# Designing a minibinder for a Prevotella transglycosylase SLT domain protein

The binder covers a patch of helices and loops on a transglycosylase SLT domain-containing protein from Prevotella. This surface mixes hydrophobic side chains and a histidine with positively charged lysines and arginines.

Target sequence: MRIIRVLTVGILMVLASNSASAETAAKIKNFNWRPVMDAITQVESKGNAKAKNGPHAGILQISHHVVAECNNILKAKGSKRRYTMADRFSPEKSREMFVLFQSKYNKANNTERAIRMWHGGINFSKSKTQQYYNKVKRFLRN

Starting binder, 78 residues: MAKLTKEQLEALSRADESDLRELESIARSYTGPSRESAKMDFLAQWLGGDPDDFPGGREAFKAAMKEALEILKARRRR

Predicted structure:
């Protein structure tokens, strides 16, 4: 029974992947993070690309942990591209790192998770991130 | 002997006491060879390199890491 379910699910995922997975992949591939990033930017730095608060820098207040993880993701994908700590002061590079980070830790493209995770980490506490989430939500348009 | 790019030097010049404290915290979390490796991983984020694929090879990477460490340590005196 369980082996049959696993094989059935695997076969269905291949066949359904051509239709449902393509629709899901297009949604994931084409998800527009820009409104979320703009809202987070307002809370984190008010758009100041030179902002630095302790270990956090740039419009999205990126730490070395995010830079390192983005580089791990790129390395796992076979890319020789690497981000640096200086890239945190580039709005464009900061947005690239945000999107790349979501591609690994937020595959469902969930807006609430993206916001809470940015403040509280991958294993965030919902209660400890509630105030941050409320602040960012006020800047979400549409 | 500075082999650092202008971009790398700019990033390091913007380091402050909290970046040095973070490096020190990382170093205190490890012992022996793991300590050196953890420090290298942190400093690599300032250089944008992968030791296995750095221009000039692993020796150039180590030299750049040494220079980056000296720059960060200099922030401590403030």
């Amino acid at each position: 029974m369980r082996i049959i379910r696993v094989l059935t699910v695997g076969i269905l995922m291949v066949l359904a992947s051509n239709s449902a997975s393509a629709e899901t992949a297009a949604k994931i591939k084409n998800f527009n993070w820009r409104p979320v990033m703009d809202a987070i930017t307002q809370v984190e730095s008010k758009g100041n690309a030179k902002a630095k608060n302790g270990p956090h820098a740039g419009i999205l207040q990126i730490s070395h942990h995010v830079v390192a993880e983005c580089n791990n993701i790129l390395k796992a994908k076979g890319s020789k591209r690497r981000y640096t700590m200086a890239d945190r002061f580039s709005p464009e590079k900061s947005r690239e790192m945000f999107v790349l980070f979501q591609s690994k830790y937020n595959k469902a493209n969930n807006t609430e998770r993206a916001i809470r995770m940015w403040h509280g980490g991958i294993n965030f506490s919902k209660s400890k991130t509630q105030q941050y989430y409320n602040k960012v939500k006020r800047f979400l348009r549409n | 002997m500075a082999k650092l790019t202008k971009e790398q030097l700019e990033a390091l010049s913007r380091a402050d006491e909290s970046d040095l404290r973070e490096l020190e915290s990382i170093a205190r979390s490890y012992t022996g060879p793991s300590r050196e490796s953890a420090k290298m991983d942190f400093l690599a984020q300032w250089l944008g390199g992968d030791p296995d694929d750095f221009p000039g090879g692993r020796e150039a990477f180590k030299a750049a890491m040494k220079e980056a460490l000296e720059i960060l340590k200099a922030r401590r005196r403030r």

All structures and binding effects here are computed rather than measured. Each candidate is made from the working design, meaning the best so far, and compared with it.

## The loop facing target K80

The first candidate makes D to Y at position 53, where the binder's aspartate lies against target K80 and forms a salt bridge with it. The predicted interaction loses strength against the working design. No reliable pose emerges, but losing the charge pair is a likely cause.

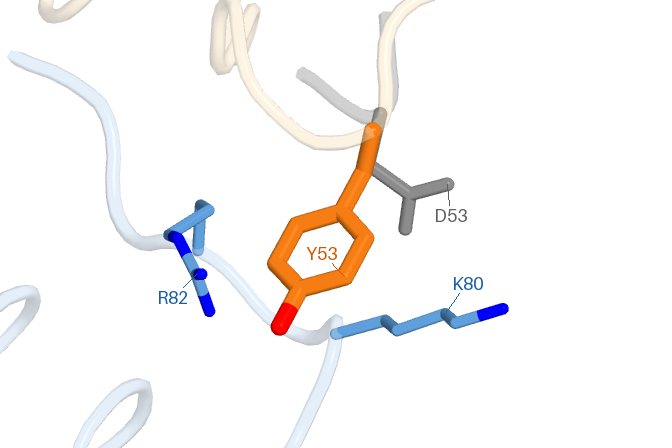
D to Y at position 53, with the old side chain in gray, the new one in orange, and target K80 and R82 in blue. Throughout, dashed lines are the polar contacts of just the one model drawn; the text follows the consensus of the predictions, so the two can differ.

Next, D to Y at position 53 comes with R to K at position 77, a loop site without steady target contact. The pair is expected to lower affinity sharply, and the binding pose is uncertain. Since the tyrosine alone costs less, the lysine seems to add harm, though the contacts don't explain how.

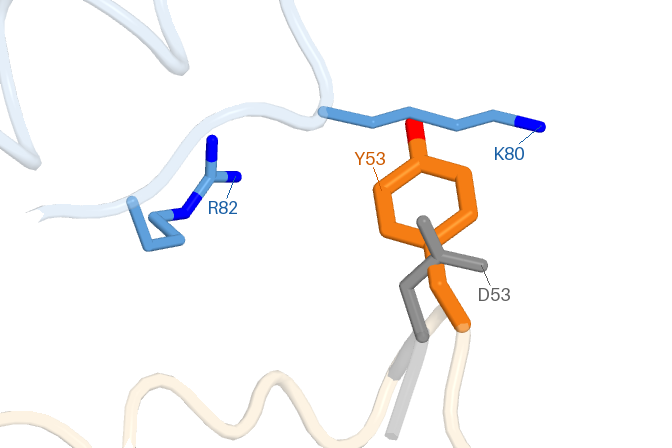
D to Y at position 53, beside target K80 and R82.

## Around target M85 and F89

Binder W46, in helix 3, rests on target M85. Where W to V at position 46 is made, modelled affinity falls steeply. The variant has no dependable pose; valine is probably too short to cover the methionine.

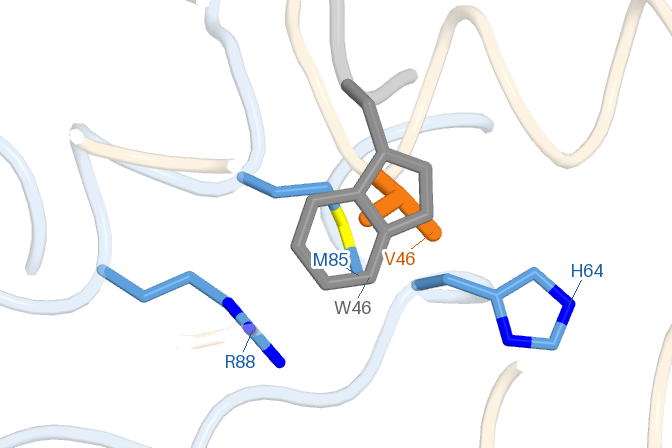
W to V at position 46, overlaid on the earlier pose, with target H64, M85 and R88.

W to F at position 46 offers target M85 a smaller aromatic ring in place of the indole. This is predicted to disfavor binding, though less than valine does. The pose is again unresolved, but the milder loss suggests that a ring replaces part of tryptophan's surface.

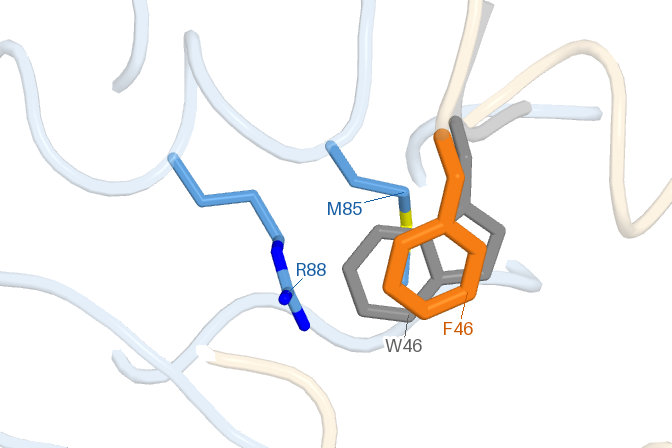
W to F at position 46, near target M85 and R88.

R to Y at position 14 replaces a helix 1 arginine that leans on target F89. The computed interaction gains strength over the working design. Binder Y14 touches target A86 as well as F89, and binder E22 picks up contact with target P55. A flat ring plausibly suits this nonpolar patch better than a flexible, charged chain. Y14 is carried forward.

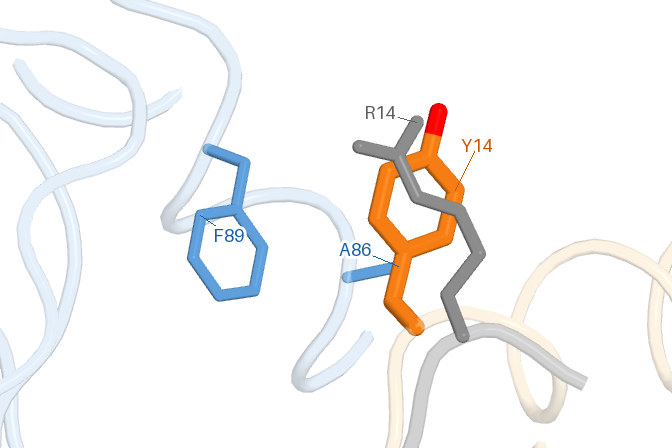
R to Y at position 14, with the old binder overlaid on the new pose beside target A86 and F89.

On that background, W to Y at position 46 swaps the indole on target M85 for a phenol. This is expected to lower affinity. The tyrosine still reaches M85, but binder E22 loses its contact with target P55, as does binder I26 with target H64. Tryptophan's bulk may therefore help seat neighboring helix 2.

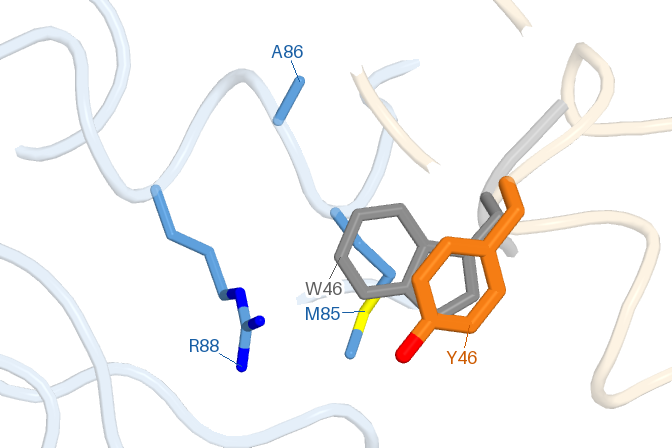
W to Y at position 46, with target M85, A86 and R88.

## Target K52 and M85

Binder D19, in helix 2, forms a salt bridge with target K52. With D to W at position 19, predicted affinity drops a long way. No convincing complex results, probably because tryptophan removes the charge and adds considerable bulk.

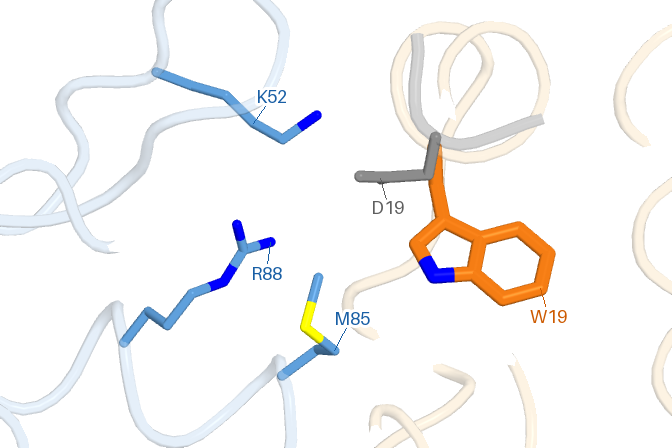
D to W at position 19, overlaid on the earlier pose, with target K52, M85 and R88.

W to F at position 46 returns, again changing the side chain on target M85, now with binder Y14 present. It disfavors binding in the model and leaves the pose uncertain. The tyrosine in helix 1 apparently does not relax the preference for a larger ring here.

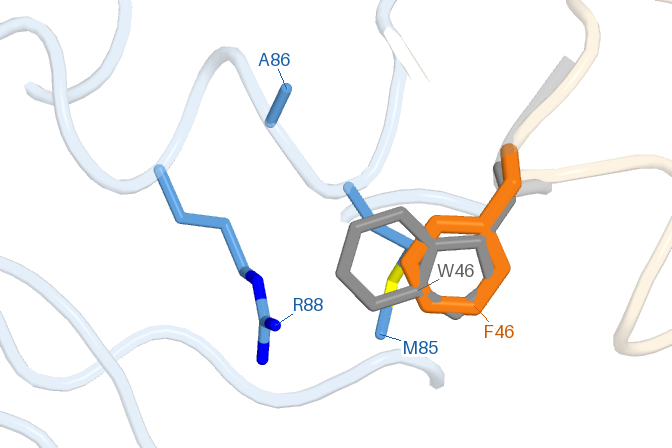
W to F at position 46, overlaid on the earlier pose, with target M85, A86 and R88.

## Along the target helix bearing H64

One candidate combines I to N at position 26 with D to Q at position 53. The isoleucine sits against target H64, and the aspartate pairs with target K80. The predicted interaction is much weaker than the working design's, with no trustworthy pose. A nonpolar side chain and a charge disappear together, so neither can take the blame alone.

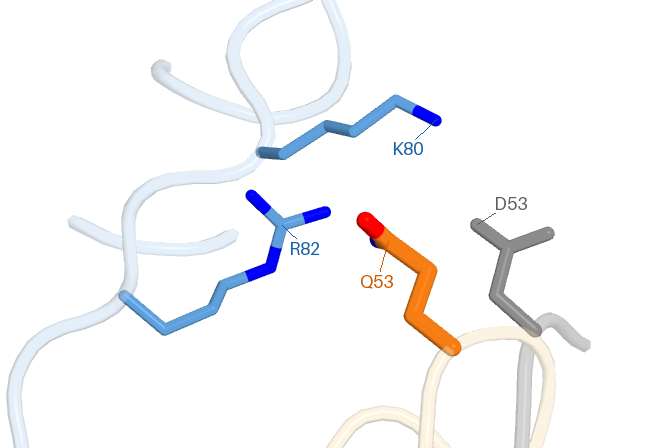
D to Q at position 53, near target K80 and R82.

I to H at position 26 changes only that helix 2 contact with target H64. It is expected to reduce affinity. The variant cannot be placed reliably, but a polar ring may fit against the histidine less well than isoleucine's hydrocarbon does.

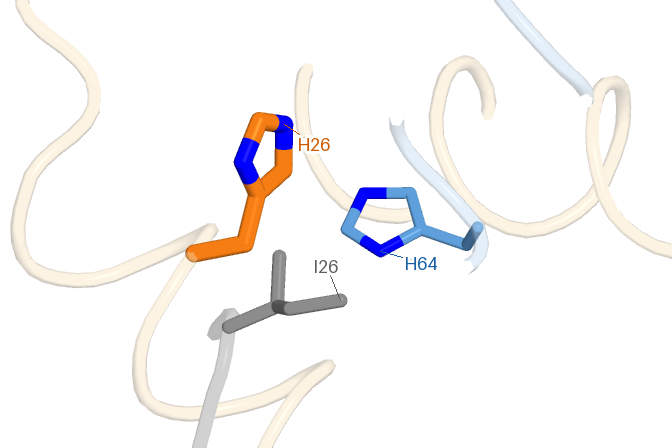
I to H at position 26, facing target H64.

Binder F42 meets target H64 from helix 3. Where F to S at position 42 is made, computed affinity plunges. There is no settled pose, and the small serine presumably leaves a gap where the ring was.

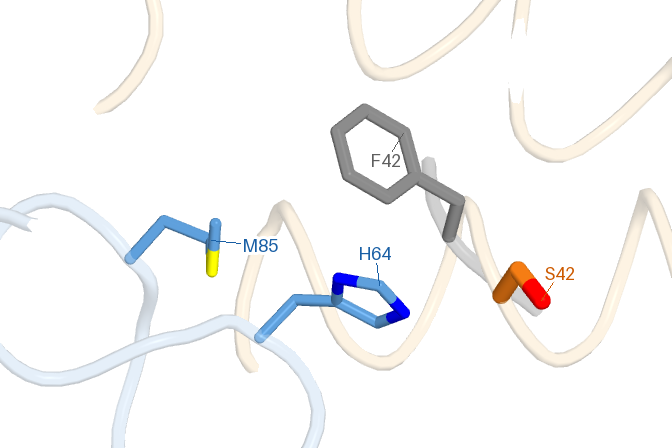
F to S at position 42, overlaid on the earlier pose, with target H64 and M85.

Q to R at position 45 alters a residue that touches target A68 and M85 and shares a backbone-to-backbone hydrogen bond with M85. The substitution is predicted to disfavor binding strongly. Its geometry is unresolved, but a longer, positive side chain could crowd this close approach and be repelled by the basic surface.

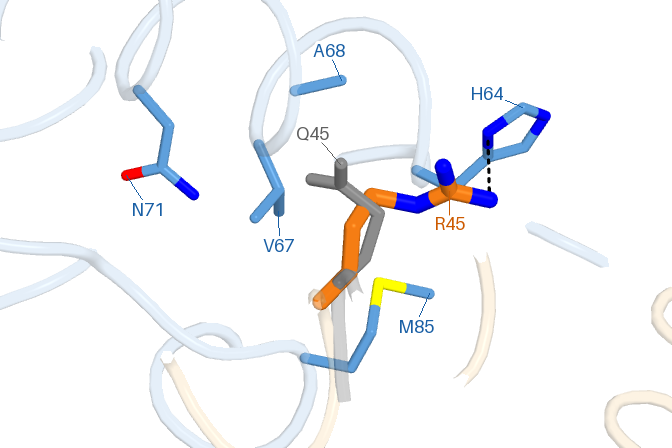
Q to R at position 45, among target H64, V67, A68, N71 and M85.

E to H at position 22 removes a glutamate that contacts target P55 and hydrogen bonds to target H64. The modelled interaction loses a great deal of strength, and no clear pose is found. Histidine likely cannot reproduce the reach and charge of glutamate.

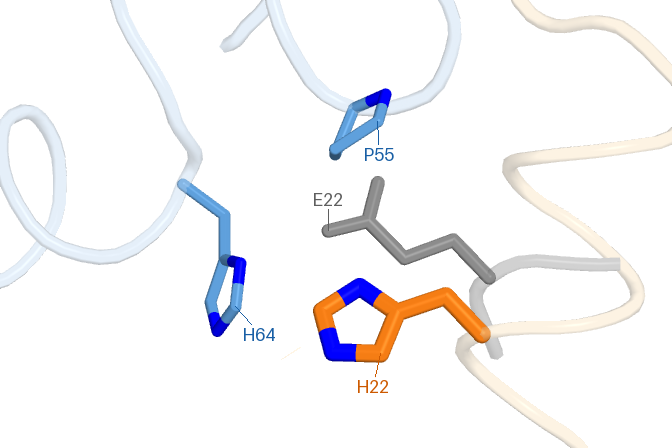
E to H at position 22, with target P55 and H64.

F to Y at position 42 adds a hydroxyl to the ring lying on target H64. This is expected to raise affinity substantially. Binder Y42 keeps H64 and also reaches target M85, with no hydrogen bond to the target evident. Taken with the serine result, this suggests that the site rewards a ring that fills more space. Y42 joins the working design.

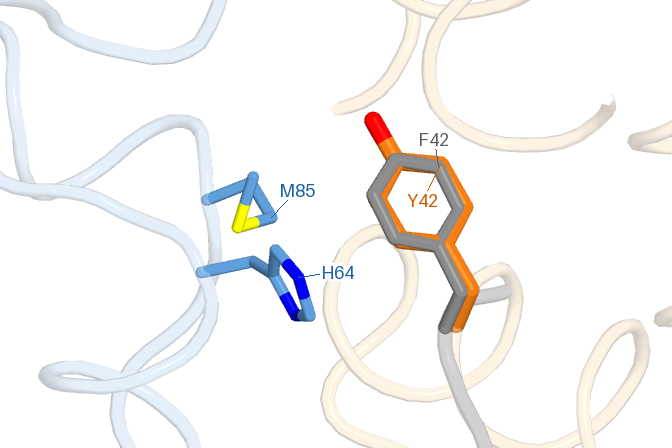
F to Y at position 42, with target H64 and M85.

## The target stretch from T84 to F89

W to V at position 46 is now paired with L to F at position 47. The tryptophan covers target M85, while the leucine only grazes target T84. Predicted affinity falls heavily, without a credible pose. Valine alone is already costly in the starting binder, and an aromatic neighbor apparently cannot make up for it.

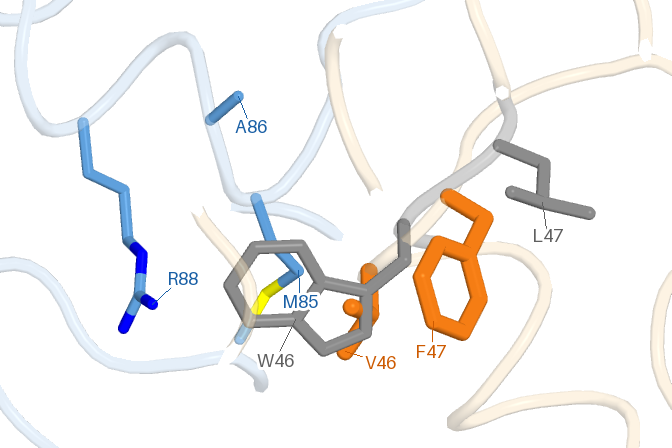
W to V at position 46 and L to F at position 47, overlaid on the earlier pose, with target M85, A86 and R88.

Another candidate joins Q to N at position 45 with G to A at position 49. The glutamine contacts target A68 and M85, while the loop glycine has no regular partner on the target. Together the substitutions are predicted to favor binding. Binder N45 retains those contacts, including the backbone bond to M85, and also touches target V67 and hydrogen bonds to the backbone of target H64 and A68. Binder A49 makes no steady contact, while binder A11 now meets target T84.

A shorter amide may fit better against the target helix, consistent with the arginine result, and alanine may stiffen the loop. Neither is tested alone, so the credit stays with the pair, and both are carried forward.

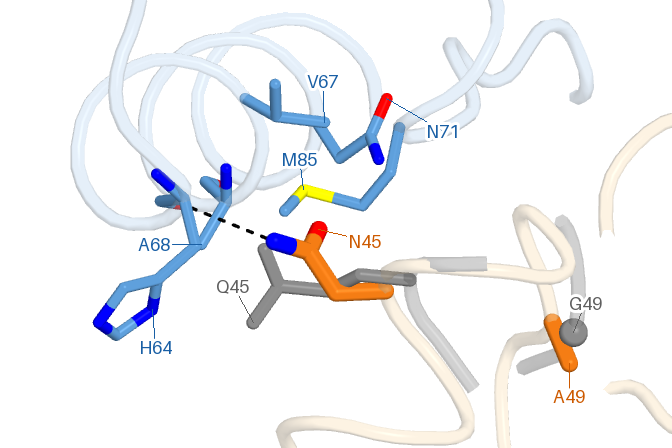
Q to N at position 45 and G to A at position 49, with target H64, V67, A68, N71 and M85.

Y to N at position 14 puts a small amide in place of the ring on target A86 and F89. The computed interaction is far weaker than the working design's. Binder N14 still touches both residues, and binder E22 gains a hydrogen bond to target H64, so the contacts alone don't explain the loss. Tyrosine probably buries this patch more effectively than either asparagine or arginine, and it stays.

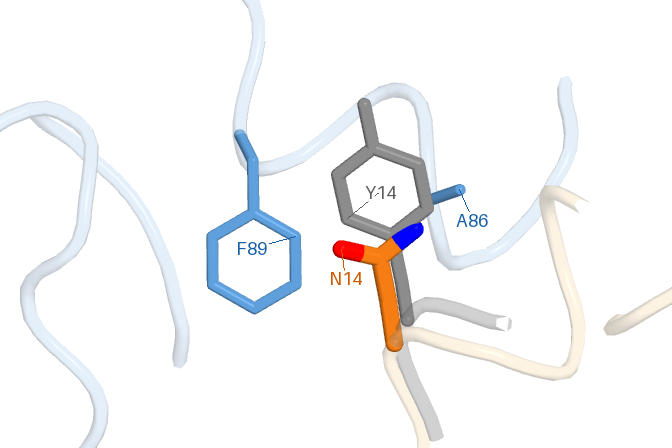
Y to N at position 14, beside target A86 and F89.

## The whole interface

The best design carries R to Y at position 14, F to Y at position 42, Q to N at position 45 and G to A at position 49. It is predicted to bind far better than the starting binder, and its interface is modelled with confidence.

Final sequence: MAKLTKEQLEALSYADESDLRELESIARSYTGPSRESAKMDYLANWLGADPDDFPGGREAFKAAMKEALEILKARRRR

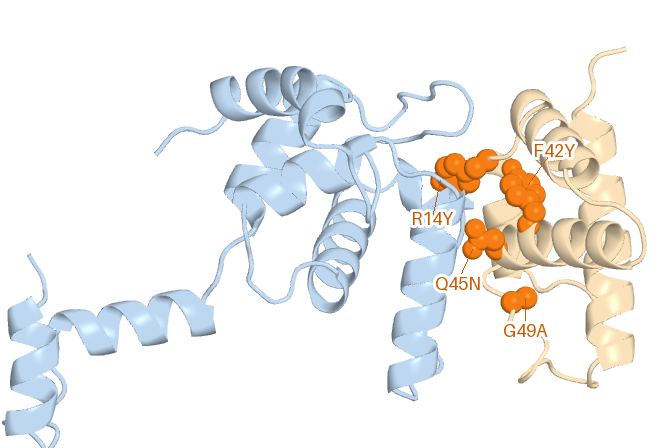
The final complex, with the target in pale blue, the binder in pale orange, and side chains that differ from the start as orange spheres.

The predictions favor large aromatic side chains on the binder: Y14 on target A86 and F89, W46 on target M85, and Y42 on target H64, although its extra contact with M85 does not persist in the final model. They also favor nonpolar I26 and acidic E22 beside target H64, and the short amide of N45, accompanied by A49, against the target's helical backbone.

Around these contacts, the favored design matches positive charge with aspartates. Binder D16 and D19 pair with target K52, binder D50 with target K75 and R82, binder D52 with target K75, and binder D53 with target K80. Of these, only positions 19 and 53 are probed by substitution.

The predictions argue against shrinking the binder's rings at positions 14, 42 or 46, making position 26 polar, placing arginine at position 45, or giving up the acids at positions 19, 22 and 53.